Researcher: The target is ChlI/MoxR AAA lid domain-containing protein.

Target sequence: MSLVSISVRSAQDAAEAYVLSRRKSPVLSTAMAIRAIRTLLPKCQSTDRELADMVASAAIHRGLSVSFDGADRGEVRVPHEL

Starting nanobody, numbered sequentially: EVQLVESGGGVVQPGGSLRLSCAASGFTRPPRSMYWYRQAAGIERELIASIYRDGSTDYVDSVKGRFTISRDNSENTMYLQMNSLRAEDTGLYYCAALGAAALRRRGGIYRPYWGQGTLVTVSS

In silico complex, binder last:
Amino acid sequence: MSLVSISVRSAQDAAEAYVLSRRKSPVLSTAMAIRAIRTLLPKCQSTDRELADMVASAAIHRGLSVSFDGADRGEVRVPHEL
Amino acid sequence: EVQLVESGGGVVQPGGSLRLSCAASGFTRPPRSMYWYRQAAGIERELIASIYRDGSTDYVDSVKGRFTISRDNSENTMYLQMNSLRAEDTGLYYCAALGAAALRRRGGIYRPYWGQGTLVTVSS
């Protein structure tokens, strides 16, 4: 195992733990998840985009919907949706 | 009805190549992000590659340099080009996507959609 794998797994583990703790919520907030992860792992080297993606992946795995609230990156807002 | 349909799986020798496709239909607009997962026997499904609306991509270390994720111009079809295949790449490959469920003034709500999987066997 490489030391790089340990660092990535820590952020991924935190994201997965957060999503699991919120498994009853029908929609998972990425803004709140990122804040929780950075509180738990203050030395985390991952970008907000990377953390949001880890959270989204964990949510997808568990069938949970995701809100990209407060996110200025990677999201195109559309005012109308069916 | 929203659907994700994978295709392109098959049997290939080590060192060979395969190209997987995932056709997305029924979305009112292209999914925010699309993903490839794979599942080997006895192992939980793992994310291997992702592609986002801005065109950026991510890969797990085990496939970097060998696999390439891409989307077509319509953004309704995603591909996974798999080169230099190894026995450990054998598994069921799933397409997943985050599609808009509700859009708001501050971001949106996206839900996951899954395909049924396409089998890749790398013979040893």

Modeller: All structures and outcomes here are computed predictions, untested by experiment.

Researcher: What happens with the binder replacements Arg29 to Asn, Ser56 to Ile and Gly108 to Ala?

Modeller: Predicted binding is unchanged, so the starting design remains our reference for comparison. Position 56 in CDR2 loses its hydrogen bond to target Arg49, and position 108 in CDR3 loses its backbone bond with target Phe68. The pose shifts and binder Tyr35 settles against target Ser57, which may compensate.

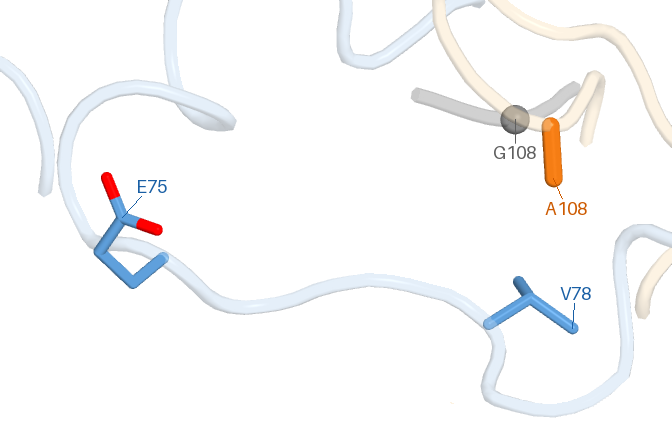
Gly108 to Ala, with the old residue gray, the new one orange, and target Glu75 and Val78 blue. The close-ups each come from a single predicted structure, whose polar contacts are dashed; only those that persist from model to model count as bonds in the text.

Researcher: How about Arg29 to Val, Asp58 to Lys, Arg104 to Asp and Pro112 to Trp?

Modeller: This step scores below the reference and is dropped. Pro112 in CDR3 nestles against target Ile60, Gly63 and Leu64, where tryptophan may be too bulky. Lys58 could in principle relieve repulsion from target Asp53, but the variant has no reliable pose to show it.

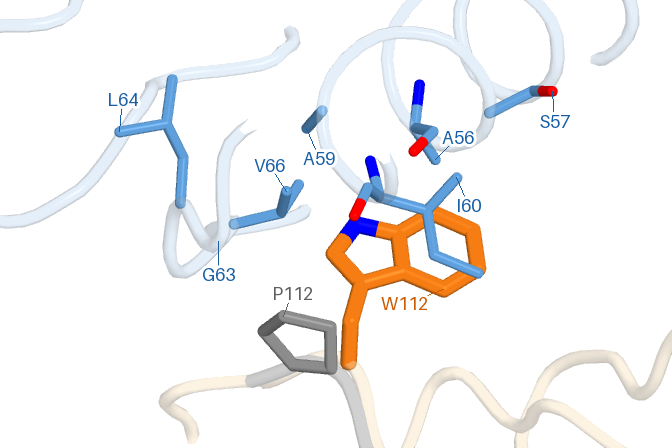
Pro112 to Trp, with target Ile60, Gly63 and Leu64.

Researcher: And Arg29 to Ser, Leu103 to Pro and Gly107 to Ser?

Modeller: They are predicted to be harmless, but the reference stays. Position 103 in CDR3 gives up its packing against target Val78, while a shifted pose brings binder Leu98 onto target Ala56 and Val66, perhaps an even trade. Ser107 only grazes the target.

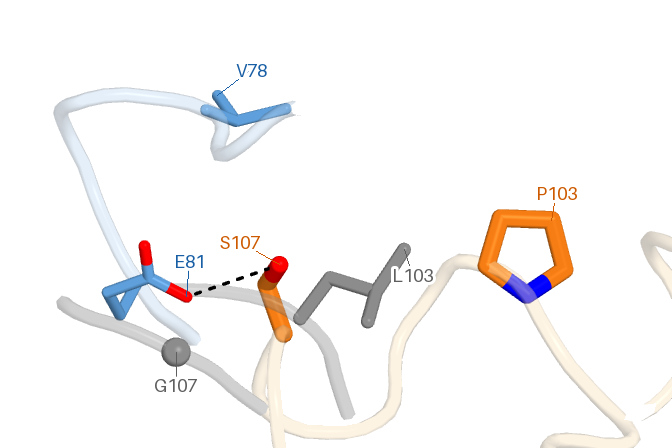
Gly107 to Ser and Leu103 to Pro, with target Val78 and Glu81.

Researcher: What about Arg53 to Phe, Arg105 to Gln and Pro112 to Trp?

Modeller: Predicted binding is reduced, and the set is discarded. The binder's placement becomes uncertain. Neither arginine has much contact in the reference, and both variants carrying Trp112 fall behind, which suggests that the compact proline matters, though it is never replaced alone.

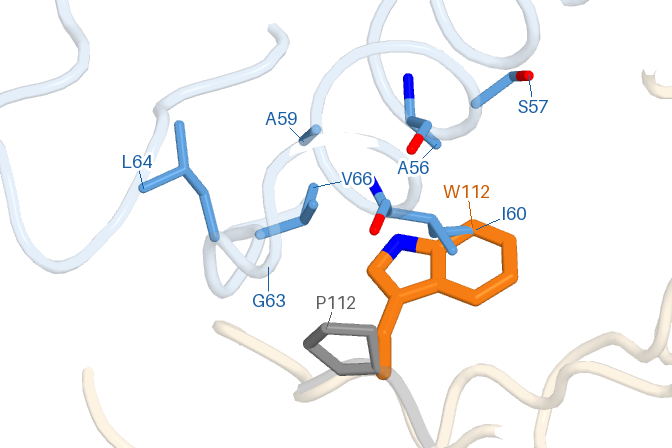
Pro112 to Trp, overlaid on the earlier pose beside target Ile60, Gly63 and Leu64.

Researcher: What comes of Leu103 to Pro, Arg105 to Ser and Arg106 to Gly?

Modeller: They are predicted to be tolerated, without displacing the reference. The pose moves, and the binder loses Leu103's packing with target Val78 and Arg106's faint contact with target Asp69. These CDR3 side chains appear to contribute little.

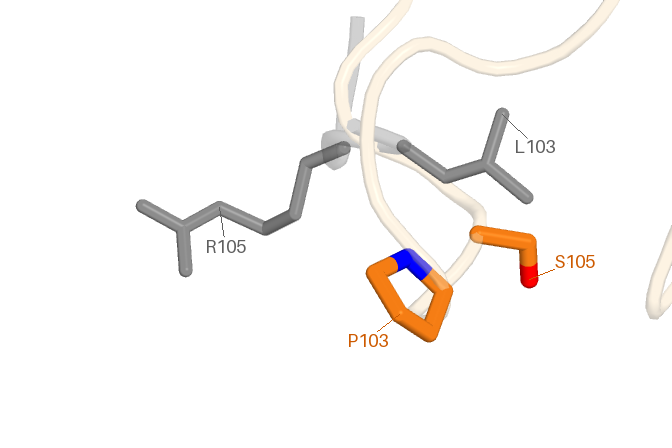
Leu103 to Pro and Arg105 to Ser, with no target residue near enough to draw.

Researcher: Suppose we take Arg29 to Gly, Asp58 to Ala, Leu98 to Lys and Arg111 to Lys?

Modeller: That combination is predicted to be harmful and is left behind. Leu98 in CDR3 lies against target Ile60 and Phe68, and burying a charge among such hydrophobic groups is usually costly. With several replacements and no dependable pose, that remains an inference.

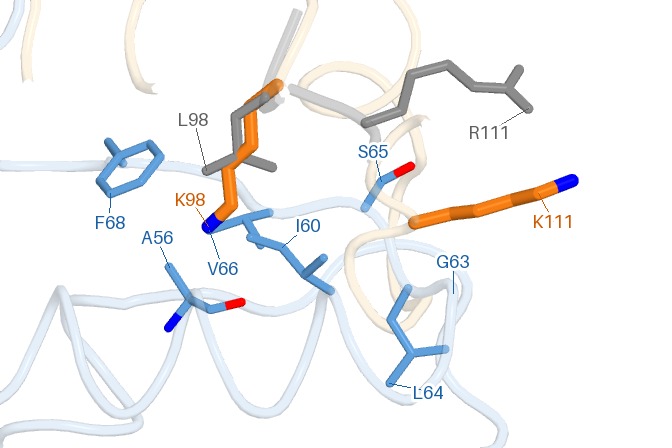
Leu98 to Lys and Arg111 to Lys, overlaid on the earlier pose beside target Ile60, Ser65 and Phe68.

Researcher: How do Tyr35 to Ile and Tyr110 to Asn fare?

Modeller: They score below the reference, so both tyrosines stay. Tyr35 in CDR1 covers target Ile60, while Tyr110 in CDR3 rests on target Phe68 and pairs its backbone with target Val66. The variant cannot be placed reliably, perhaps because smaller side chains lack the rings' broad packing surface.

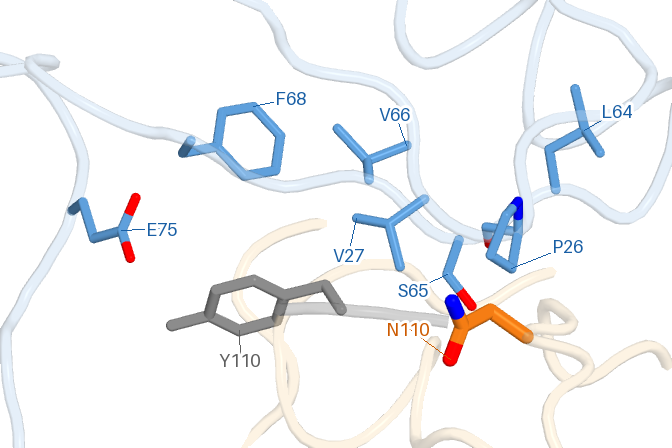
Tyr110 to Asn, overlaid on the earlier pose beside target Val66 and Phe68.

Researcher: And Ala100 to His with Ile109 to Val?

Modeller: Predicted binding is unchanged, as is the reference. Position 100 makes no lasting contact either way. Valine, branched and hydrophobic like isoleucine, preserves this CDR3 contact with target Val27.

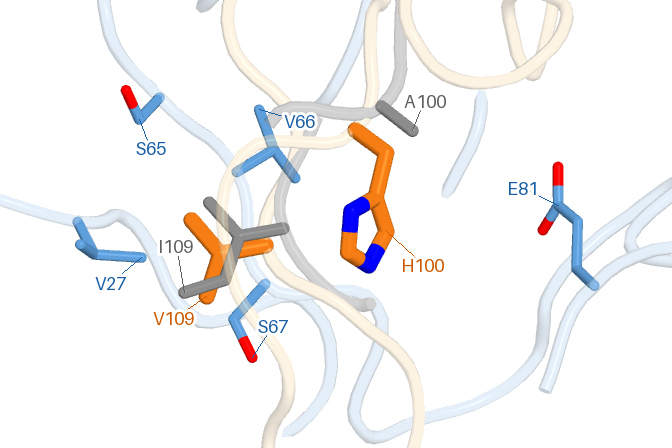
Ile109 to Val and Ala100 to His, with target Val27, Ser67 and Glu81.

Researcher: What about Arg53 to Gln, Gly108 to Asn and Arg111 to Asn?

Modeller: Predicted binding is improved, and this becomes the reference. Asn108 keeps the backbone bond with target Phe68 and adds a hydrogen bond to target Ser67. Asn111 bonds to target Ser65, which arginine only brushed. Short amides seem well suited to these loop hydroxyls. Gln53 has no stable contact, but the pose shifts, adding packing by binder Tyr35 and Leu98, so no single replacement can take the credit.

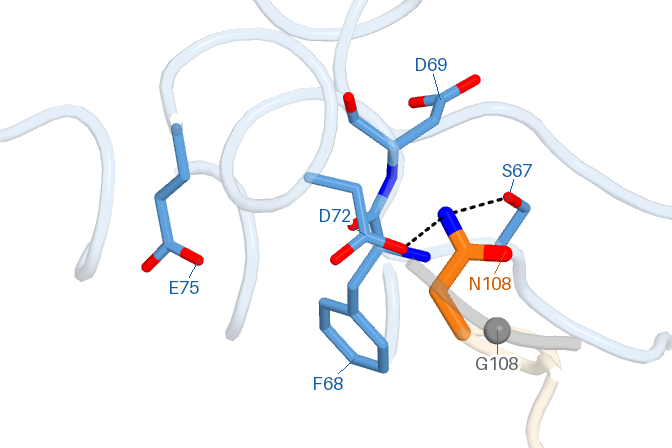
Gly108 to Asn, with target Ser67, Phe68 and Asp69.

Researcher: What follows from Leu103 to Pro and Gly107 to Pro?

Modeller: The pair is predicted to be harmless, though it is not adopted. Neither position holds the target before or after, which may explain why rigid prolines are accommodated.

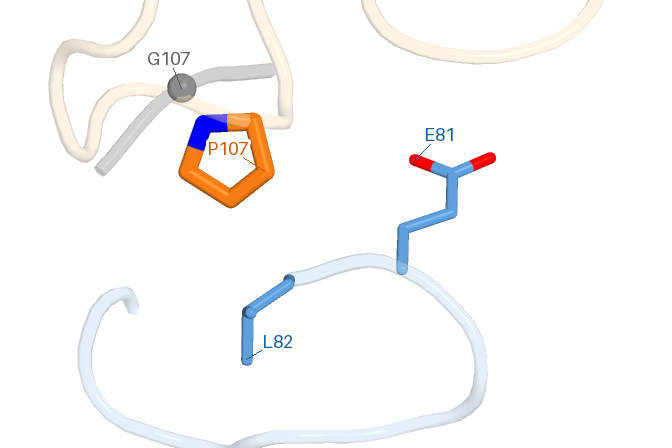
Gly107 to Pro, with target Glu81 and Leu82.

Researcher: How about Arg32 to Pro, Tyr35 to His, Tyr110 to Arg and Asn111 to Asp?

Modeller: This step is predicted to be severely damaging and is dropped. Every replaced residue has a partner in the reference: Arg32 and Tyr110 meet target Phe68, Tyr35 meets target Ser57 and Ile60, and Asn111 bonds to target Ser65. No trustworthy pose emerges, plausibly because the hold on helix and loop is disturbed at once.

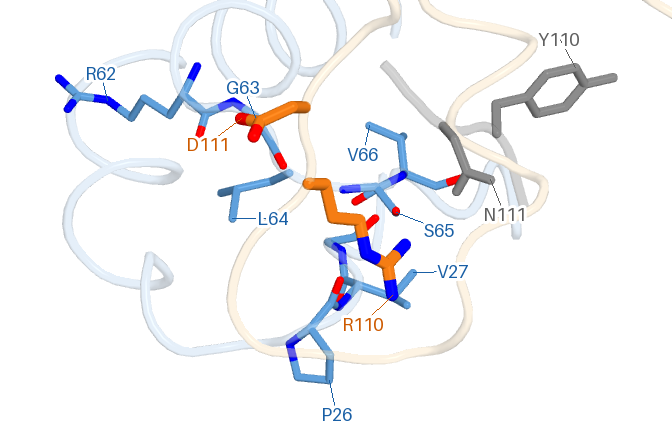
Tyr110 to Arg and Asn111 to Asp, overlaid on the earlier pose beside target Ser65 and Val66.

Researcher: And Arg32 to Tyr with Asp58 to Tyr?

Modeller: The pair scores far above the reference and replaces it. Tyr32 in CDR1 keeps the packing with target Phe68, adds packing with target Ala56 and hydrogen-bonds to target Asp53. A ring tipped with a hydroxyl seems to suit this hydrophobic patch with an acidic edge. Tyr58 has no persistent contact, though removing an acid may also help. The gain comes despite binder Tyr37 losing its bond to the target's Ser57 backbone, and binder Leu98 leaving target Phe68.

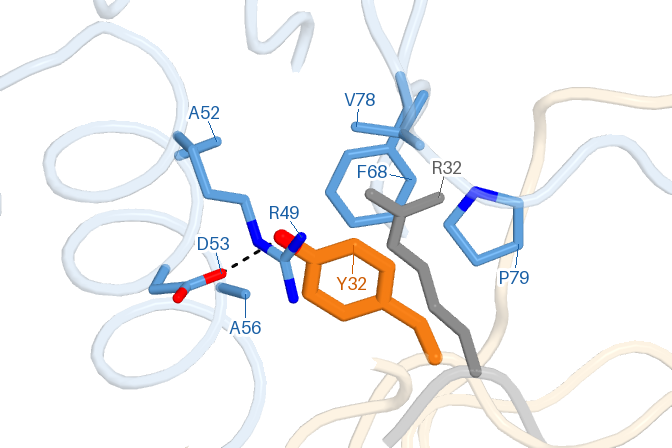
Arg32 to Tyr, with target Asp53, Ala56 and Phe68.

Researcher: What happens with Tyr32 to Val, Leu103 to Thr, Asn111 to Leu and Tyr113 to Gly?

Modeller: Predicted binding is greatly reduced, so the reference stands. The pose is uncertain, but valine cannot supply Tyr32's hydrogen bond to target Asp53, nor leucine Asn111's bond to target Ser65. Gly113 might also loosen CDR3.

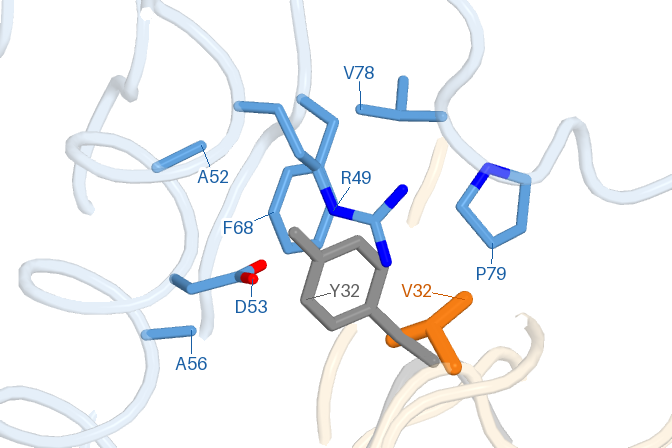
Tyr32 to Val, overlaid on the earlier pose beside target Asp53, Ala56 and Phe68.

Researcher: What of Asp54 to Phe, Ala101 to Pro, Leu103 to Gly and Arg106 to Asn?

Modeller: Together they are predicted to be advantageous, and all enter the reference. Phe54 in CDR2 gives up a salt bridge with target Arg49 but still lies against it, as aromatic rings often do with arginine. The backbone of Asn106 gains a hydrogen bond to target Glu81, while positions 101 and 103 remain without steady partners. Binder Ser56 also gains a bond to target Asp53, and binder Asn108 another to the target's Phe68 backbone, so the benefit may be shared.

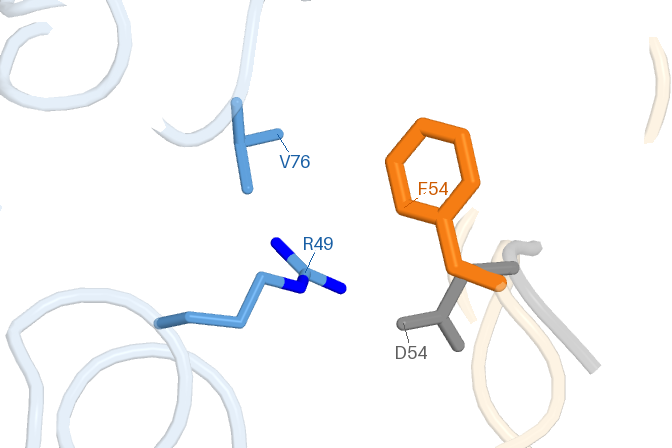
Asp54 to Phe, with target Arg49 and Val76.

Researcher: How do Tyr35 to Ser and Gly107 to Ala fare?

Modeller: They score far below the reference and are discarded. Tyr35 covers target Ser57 and Ile60, whereas the small serine scarcely reaches the latter. Some new contacts form, but binder Tyr37 and Asn108 lose hydrogen bonds to target His61 and Ser67, respectively. Since position 107 accepts serine and proline in earlier steps, the missing ring is the likelier cause.

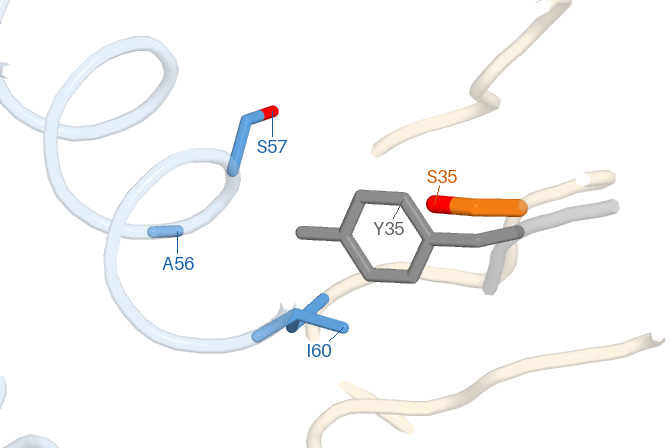
Tyr35 to Ser, with target Ala56, Ser57 and Ile60.

Researcher: And Tyr32 to Arg with Asn108 to Arg?

Modeller: These are predicted to be harmful, and neither is kept. Arg32 forms a salt bridge with target Asp53 but lacks the packing with target Ala56. Arg108 retains only the backbone pairing with target Phe68, losing asparagine's other bonds and packing. Matching a charge apparently does not make up for the lost fit.

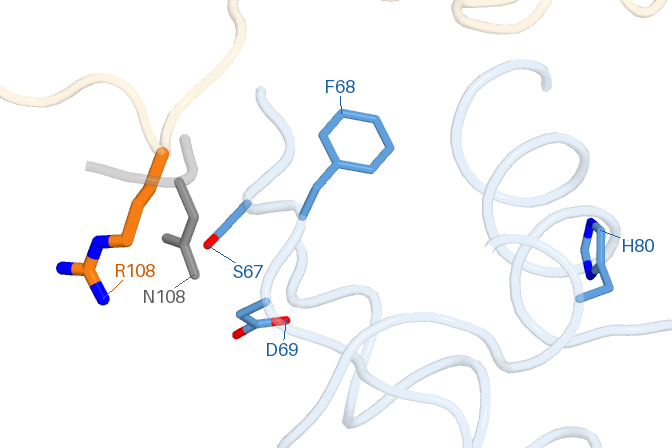
Asn108 to Arg, with target Ser67, Phe68 and Asp69.

Researcher: What about Ala97 to Lys and Leu98 to Met?

Modeller: Predicted binding is sharply reduced, and the reference holds. In CDR3, Met98 picks up target Ala59 and Ile60 but leaves target Phe68, which Leu98 touches in the current reference. Lys97, like alanine, only skims target Ile60. The pose shifts and binder Tyr32 loses target Asp53, Ala56 and Phe68, suggesting that one or both longer side chains upset the alignment.

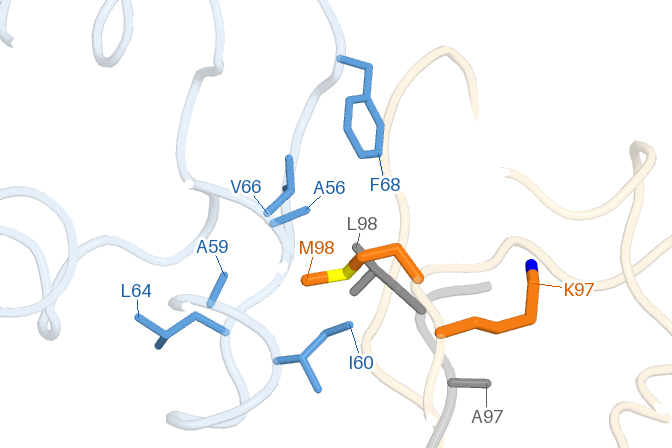
Leu98 to Met and Ala97 to Lys, with target Ala56, Ile60, Val66 and Phe68.

Researcher: Which design is best overall?

Modeller: The current reference, which scores far above the start and has a confidently predicted interface. It carries Tyr32, Gln53, Phe54, Tyr58, Pro101, Gly103, Asn106, Asn108 and Asn111.

Its sequence is: EVQLVESGGGVVQPGGSLRLSCAASGFTRPPYSMYWYRQAAGIERELIASIYQFGSTYYVDSVKGRFTISRDNSENTMYLQMNSLRAEDTGLYYCAALGAPAGRRNGNIYNPYWGQGTLVTVSS

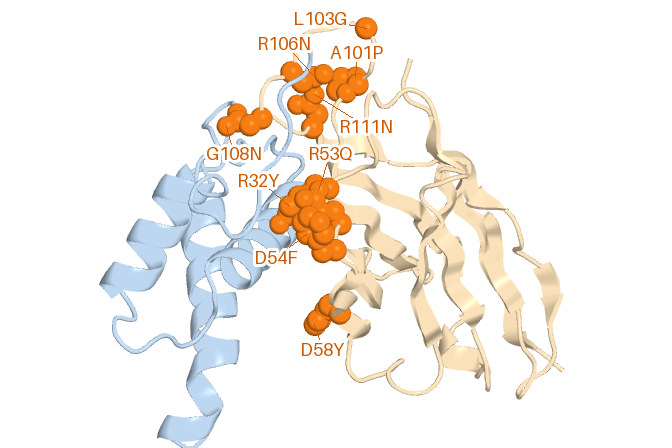
The final complex, with the target pale blue, the binder pale orange and side chains that differ from the start as orange spheres.

Researcher: What does this target want from a binder?

Modeller: The predictions favor aromatic and hydrophobic cover over target Ala56, Ile60, Val66 and Phe68. On the binder, that means tyrosines at 32, 35 and 110, leucine at 98 and a compact proline at 112, with Tyr32 also bonding to target Asp53. Framework Tyr37 and Trp114 add support at target His61 and Ile60, and either isoleucine or valine at 109 serves target Val27.

Along the target's Ser65 to Phe68 loop, they favor backbone pairing through binder positions 108 and 110, with short amides at 108 and 111 to meet the serines. Binder positions 103 and 105 to 107 appear permissive.

They disfavor shrinking the interface tyrosines, adding bulk at 112, placing longer or charged residues at 97 and 98, and exchanging Tyr32 and Asn108 for arginines. Each preference is inferred from replacements made in combination.